Fitting a Minibinder to a MarR Family Regulator

The surface covered by the binder is largely helical, rich in methionine and other nonpolar side chains, and bordered by lysines, arginines and a short loop. It belongs to a DNA-binding transcriptional regulator of the MarR family from Acidaminobacter, and the sequence used may be only one domain of that protein. All structures and binding changes described here are computational predictions rather than observations.

Target sequence: MSEASNEKKYIIAKLFHELSMTVKQTMRREFESLGLTMPQSMVIGMLIKRGTMKVSELSEALGFTNSTVSGILDRLEKQGIVQRDRSPEDRRVVYISITDAFLAKHKGFSECLTRNFENLLQGAEEEELSAILKGLTTLQSVLKSQEERPL

Starting binder, 64 residues: SEEERRTARALAEEFGIGEEDGSRHLRVVKRKSPLLYRLLRALAKAGLSEEIAFMLFLFFLYSQ

This is the structural model for those sequences.
Amino acid sequence: MSEASNEKKYIIAKLFHELSMTVKQTMRREFESLGLTMPQSMVIGMLIKRGTMKVSELSEALGFTNSTVSGILDRLEKQGIVQRDRSPEDRRVVYISITDAFLAKHKGFSECLTRNFENLLQGAEEEELSAILKGLTTLQSVLKSQEERPL
Amino acid sequence: SEEERRTARALAEEFGIGEEDGSRHLRVVKRKSPLLYRLLRALAKAGLSEEIAFMLFLFFLYSQ
Repeated sequence: MSEASNEKKYIIAKLFHELSMTVKQTMRREFESLGLTMPQSMVIGMLIKRGTMKVSELSEALGFTNSTVSGILDRLEKQGIVQRDRSPEDRRVVYISITDAFLAKHKGFSECLTRNFENLLQGAEEEELSAILKGLTTLQSVLKSQEERPL
Repeated sequence: SEEERRTARALAEEFGIGEEDGSRHLRVVKRKSPLLYRLLRALAKAGLSEEIAFMLFLFFLYSQ
């Protein structure tokens, strides 16, 4: 096993960590300006992409218990971000949607949640984009080949 | 497994949720992206709990 090969693996892991922290800081600034936690932002993002959802669908999609989802929704409803509507056909069914008021006031935030990586690459030269794409594609291929091995 | 429990605990701490929620969340991730799941376990082993939470945040924003 080559020491040079081990050194490259370490540098790659360090770069991945540092890049992840940079992306995290940029996105964290955006949702923290609204006083949102990461789980709360995940719920908002799901609703923006999928539209109106039942509480049970949110719980299943995110893998959170109903109690945890209900607590998140209580907070978001109090902030005017989401609204609950009971089904007229079955009052046990509650539908969740993003309020029009939130969407109207925070169009940039909505776009950020769905396209934030593209915004971070704004201004990058074509040559830079090509290099990034090649590196990430190569990394993905390497990681995918290790997926064939049992964990 | 111990690695799975470590990963679930790290996630639960970073998200401020219960360990059951962390475990359930990871089962969803494992089903949808075994590759990401392997990465998260490696991050937990390395003690990089903040990275776990953020990678999951990105996954759910972009995987839908």

At the outset, the binder's fourth helix lays Phe54, Phe57, Leu58 and Phe60 across a patch that includes the target's Met27, Phe31, Met38 and Met42. The second helix meets the target loop from Gly63 to Thr65, and Phe15 of the first helix rests on target Met38, Pro39 and Met42. All mutations are in the binder.

The first design carries L61V, in the fourth helix, and predicted affinity increases. Leu61 packs against target Leu113 and makes a backbone hydrogen bond to Lys49. The shorter valine sits against target Gly45 instead, while binder Tyr62 takes up the contact with Leu113. A compact side chain may let the helix settle more comfortably here. This becomes the best design so far.

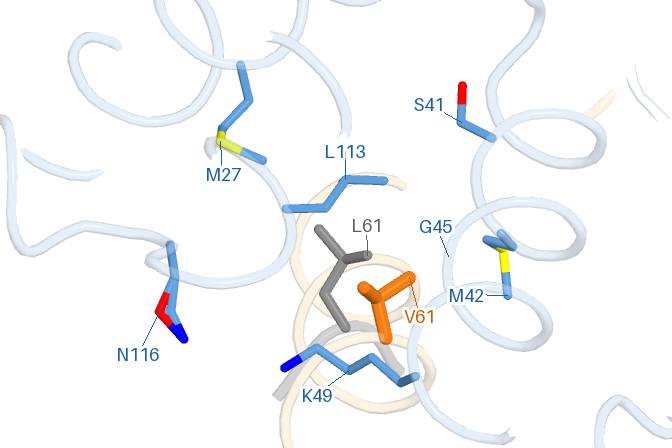
L61V near target Gly45, Lys49 and Leu113, with the old side chain in gray, the new one in orange and target residues in blue. The close-ups each come from a single predicted structure, whose polar contacts are dashed; the text counts only contacts that most of the models share.

With L35W+E51S, predicted affinity is essentially unchanged. Tryptophan in the third helix leans on target Glu147 just as leucine does, so its ring finds no new partner. Serine in the fourth helix gives up only a glancing contact with target Met21. Neither mutation is kept.

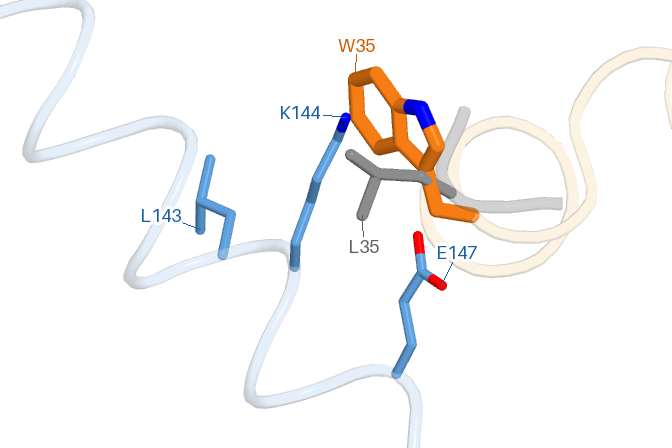
L35W beside target Leu143, Lys144 and Glu147.

I17T+V61I comes out far behind in the prediction, with no reliable bound arrangement. Ile17, in the loop after the first helix, normally packs on target Phe64, and threonine offers that ring less hydrocarbon. Isoleucine at 61 adds bulk where valine meets target Gly45. Either could be responsible, and both are dropped.

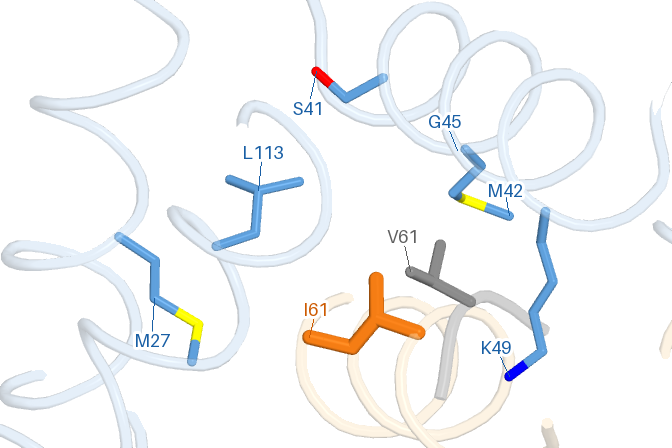
V61I with target Met42, Gly45, Lys49 and Leu113.

For D21E+V28A, both in the second helix, predicted affinity is lower. Glutamate preserves the aspartate's hydrogen bonds to target Thr65 and Thr68, while alanine loses valine's light touch on target Glu60, Ala61 and Gly63. Nearby, binder Arg24 leaves Thr65 and His25 loses its backbone bond to Gly63. The longer acid or the smaller residue at 28 may loosen the helix against the loop, and the pair is discarded.

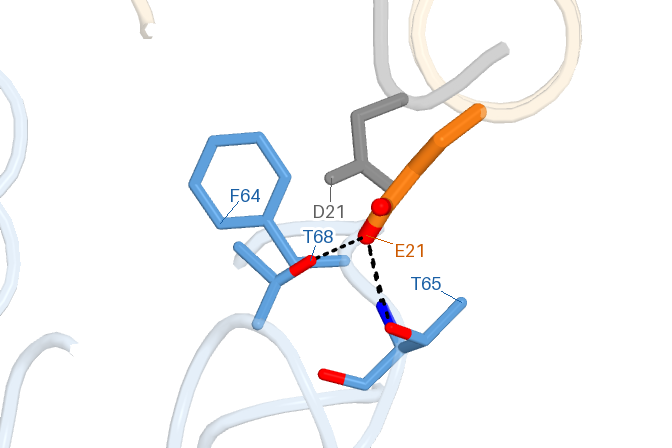
D21E facing target Phe64, Thr65 and Thr68.

The design with I17N+R38M is far inferior by the computed score, and the model cannot place it with confidence. Asparagine puts a polar amide where isoleucine covers target Phe64. Methionine replaces a third-helix arginine that only brushes the target's C-terminal residues. Both polar replacements of Ile17 accompany a collapse, which suggests a need for hydrophobic bulk there, although neither occurs alone.

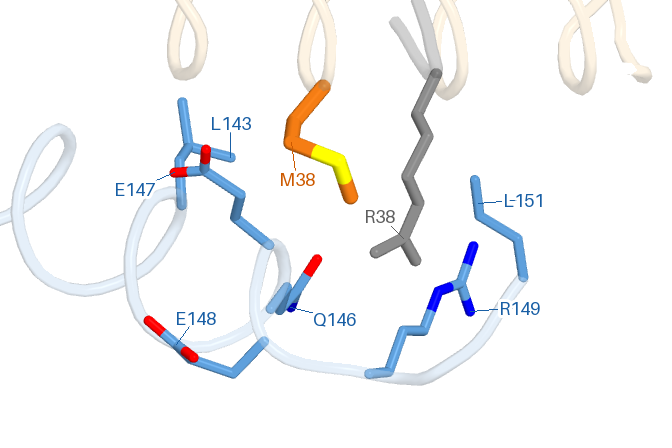
R38M near target Glu147, Arg149 and Leu151.

Predicted affinity decreases with V28Y+R38W. Tyr28 reaches farther than valine, hydrogen bonding to the backbone of target Glu60 and Ala61 and packing on Leu62 and Gly63, while Trp38 finds no lasting partner. Meanwhile binder Ile17 and Asp21 both lose target Phe64, and Asp21 loses its bond to the Thr65 backbone. The new contacts seem to come at the expense of more useful ones, and Val28 and Arg38 stay.

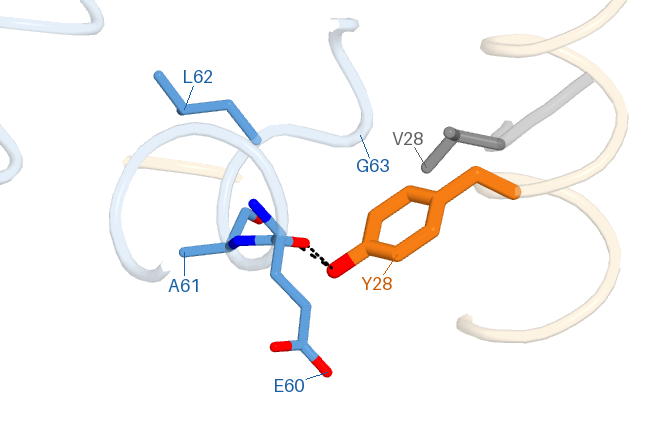
V28Y alongside target Glu60, Ala61, Leu62 and Gly63.

Q64A, at the binder's C-terminus, leaves predicted affinity about the same. Glutamine has no persistent contact here, and alanine makes a backbone hydrogen bond to target Arg50. Binder His25, however, loses its backbone bond to target Gly63, so gain and loss may cancel. The best design so far still carries only L61V.

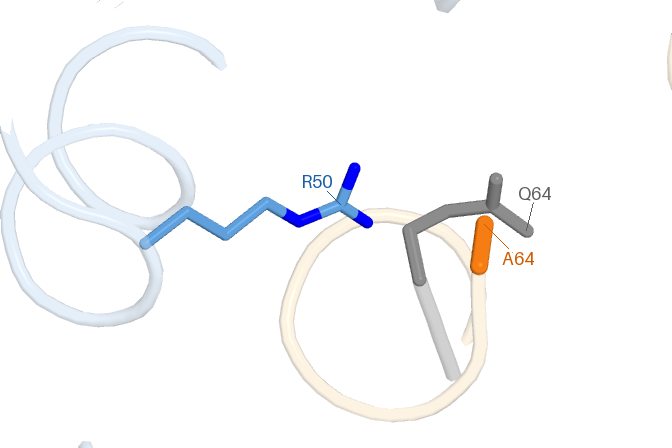
Q64A next to target Arg50.

H25T+M55N+F57M+Y62F comes out ahead in the prediction. Thr25 keeps the histidine's hydrogen bonds to the target backbone at Leu62 and Gly63 and adds another to Gly63, though it no longer packs on Phe64. Asn55 grazes target Lys24, where methionine had no regular contact. Met57 retains target Phe31, Met38 and Met42 from the wider set touched by phenylalanine. Phe62 stays on target Met27 and Leu113, trading the tyrosine's bond to the Leu113 backbone for one from its own backbone to Lys49.

Flexible methionine can adapt to an uneven nonpolar surface, and threonine's hydroxyl suits exposed backbone, but the credit cannot be divided among these mutations. All four are carried forward.

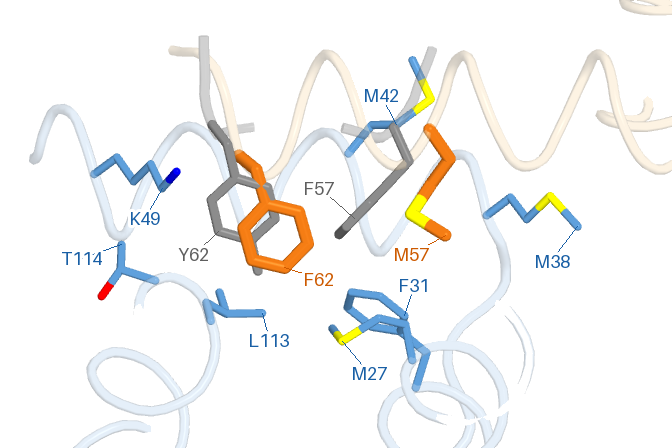
F57M and Y62F among target Met27, Phe31, Met38, Met42, Lys49 and Leu113.

Next is V61K, and predicted affinity is lower. In the best design so far, Val61 packs on target Phe31 and bonds through its backbone to Lys49. Lysine instead reaches a salt bridge with target Glu30, a hydrogen bond to the Ser110 backbone and a contact with Leu113. Binder Phe62 loses Met27 and Lys49, and Leu56 loses Met42. The polar gains apparently do not repay the disturbed packing or the cost of drawing a charge out of water, so valine remains.

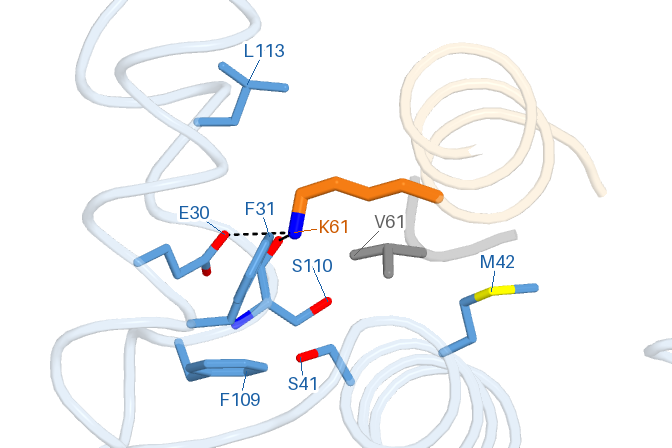
V61K with target Glu30, Phe31, Ser110 and Leu113.

F60W brings a large decrease in predicted affinity. Phe60, in the fourth helix, packs on target Met42 and Leu62, whereas tryptophan only skims Met42 and Ala61. The whole binder shifts, making some new contacts but parting Ile17 from target Thr68 and costing Thr25 a bond to Gly63. The larger ring probably does not fit the space, and phenylalanine is retained.

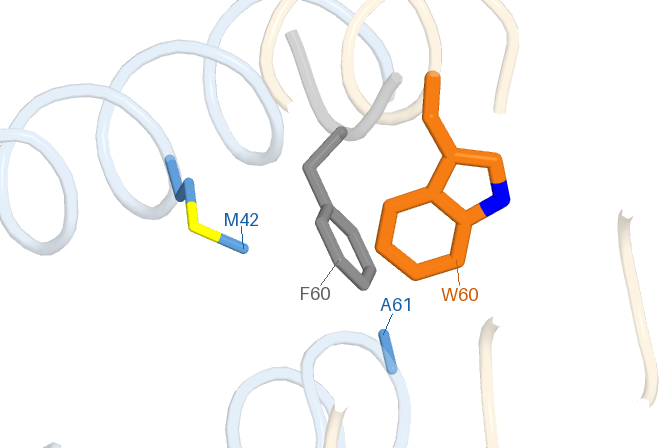
F60W near target Met42 and Ala61, with the old binder laid onto the new pose.

With F15Y+D21H+N55E+Q64E, predicted affinity is far lower, and no dependable complex emerges. Tyrosine adds a hydroxyl to a ring lying on target Met38, Pro39 and Met42. Histidine removes the carboxylate that bonds to target Thr65 and Thr68. The glutamates add negative charge near target Lys24 and Arg50, which would ordinarily seem compatible. The first two mutations are therefore the likelier causes, but none is isolated and none is kept.

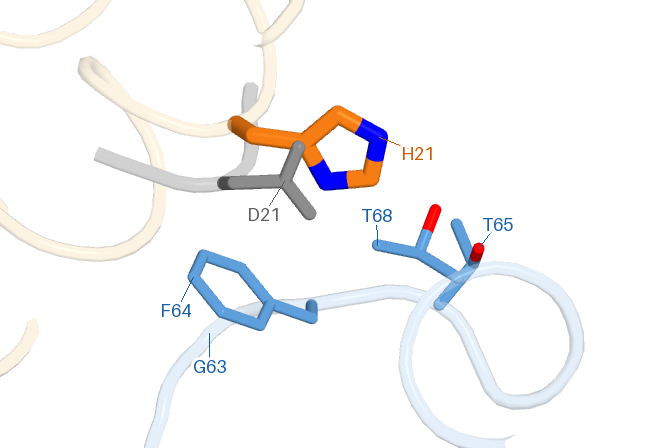
D21H beside target Phe64, Thr65 and Thr68.

D21S+P34G+L56F+F62L falls far behind in the prediction, again without a trustworthy placement. Serine is shorter than Asp21 and uncharged, so it is unlikely to reproduce the bonds to both target threonines. Glycine may loosen the third helix, away from the interface. Phe56 adds bulk against target Met42, and Leu62 removes the binder's ring from target Met27 and Leu113. Loss of the acid at 21 is a plausible, unproven link between this design and the previous one.

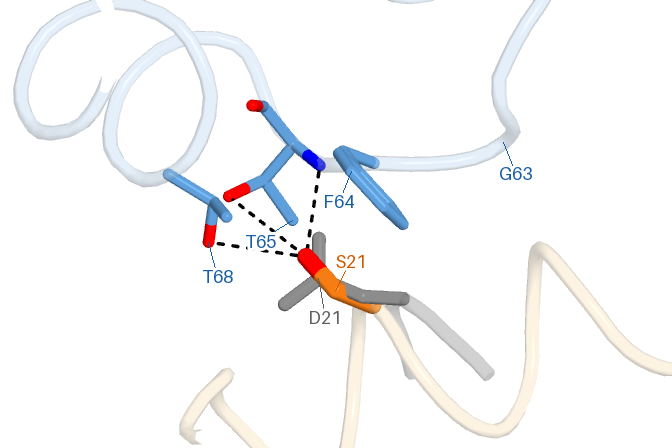
D21S with target Gly63, Phe64, Thr65 and Thr68.

E50R+L58A, both in the fourth helix, is about level by the computed score. Arginine turns a salt bridge with target Arg28 into a meeting of like charges, and alanine still touches target Met27 as leucine does. The contacts do not explain why the reversal costs so little, though salt bridges exposed to water are often weak. Neither mutation is adopted.

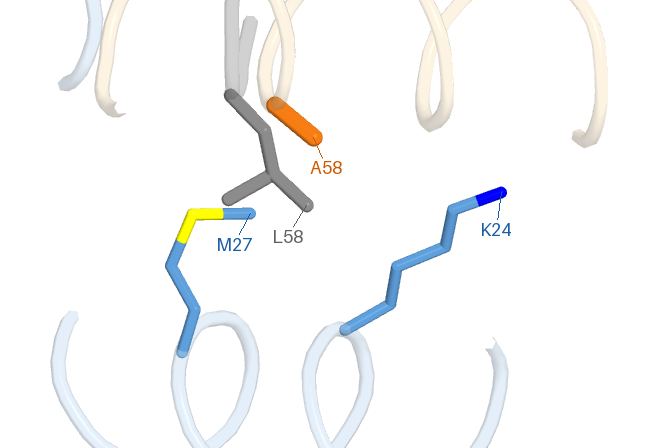
L58A near target Lys24 and Met27.

Predicted affinity is higher for A42E+Q64A. Binder position 42, in the third helix, has no stable target contact before or after. At the C-terminus, glutamine now packs on target Met46 and hydrogen bonds to Arg50, while alanine packs on Met46 and Lys49. Since Q64A alone made no clear difference earlier, the gain may come from the changed surroundings or from Glu42, perhaps through helix stability or overall charge. This is the new best design so far.

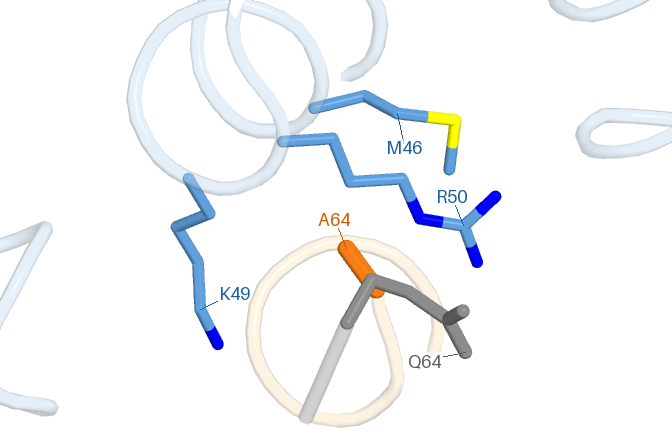
Q64A with target Met46, Lys49 and Arg50.

P34I+I52L is superior by the computed score. Neither position, in the third and fourth helices respectively, holds a contact with the target before or after, and the only addition is binder Glu50 packing on target Met38. The contacts offer little explanation, and the benefit may lie within the binder's own fold. Both mutations are kept.

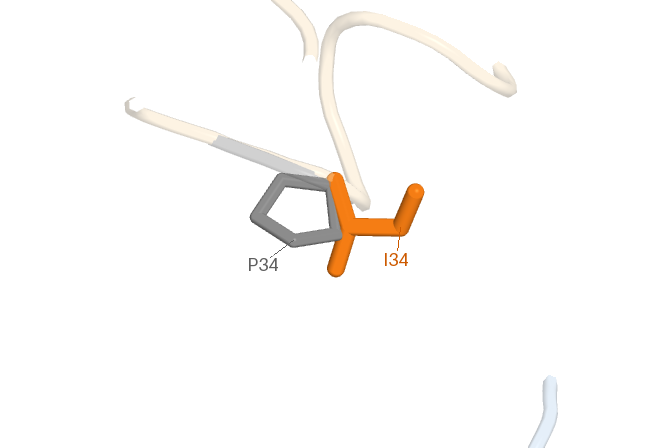
P34I, with no target residue close enough to be drawn.

With F60K+F62E, predicted affinity decreases sharply. Lys60 still lies along target Met42 and Leu62, and it adds Met46 and hydrogen bonds to the backbone of Ala61 and Leu62. Glu62 keeps the backbone bond to target Lys49 but loses the ring's packing on Met27 and Asn116. Charged groups are probably poor substitutes for aromatic rings on this nonpolar surface, even when they find hydrogen bonds. The pair is rejected.

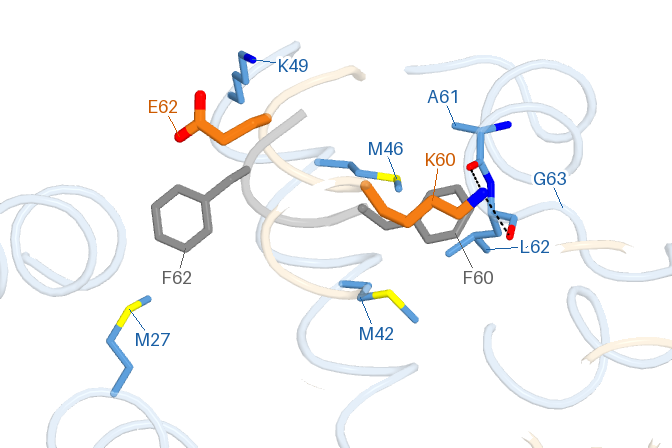
F60K and F62E among target Met27, Met42, Met46, Lys49, Ala61 and Leu62.

The best design overall carries H25T+P34I+A42E+I52L+M55N+F57M+L61V+Y62F+Q64A. Its predicted affinity is far higher than that of the starting binder, and its interface is modelled with confidence.

Final binder: SEEERRTARALAEEFGIGEEDGSRTLRVVKRKSILLYRLLRELAKAGLSEELAFNLMLFFVFSA

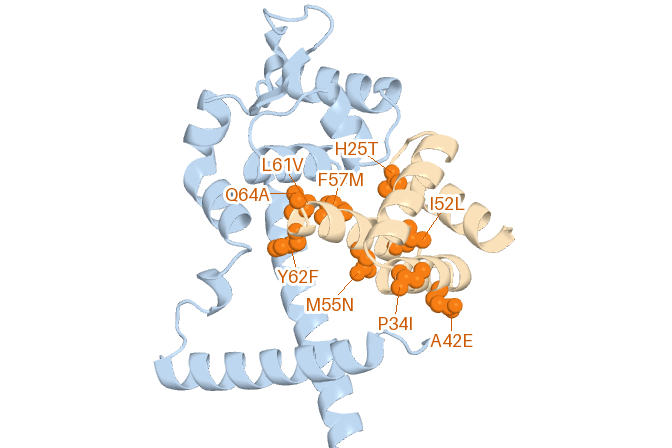
The final complex, with the target in pale blue, the binder in pale orange and side chains that differ from the start as orange spheres.

The predictions favor a binder that covers the target's methionine-rich patch with nonpolar side chains of well-matched size. Binder Phe15, Phe54 and Met57 share target Met38, Phe60 lies on Met42 and Leu62, and Phe62 covers Met27. Position 61 does best with compact valine, and position 60 with phenylalanine rather than the larger tryptophan.

At the target loop, the predictions favor hydrophobic Ile17 against Phe64, the short acid Asp21 bonded to Thr65 and Thr68, and a hydrogen-bonding residue such as Thr25 facing the backbone of Leu62 and Gly63, although this evidence comes from combined mutations. Binder positions 35, 50, 51 and 58 appear more tolerant. The changes to avoid are charges at binder positions 60 to 62, polar residues at 17, loss of the acid at 21, and extra bulk that wins local contacts while unseating the rest of the interface.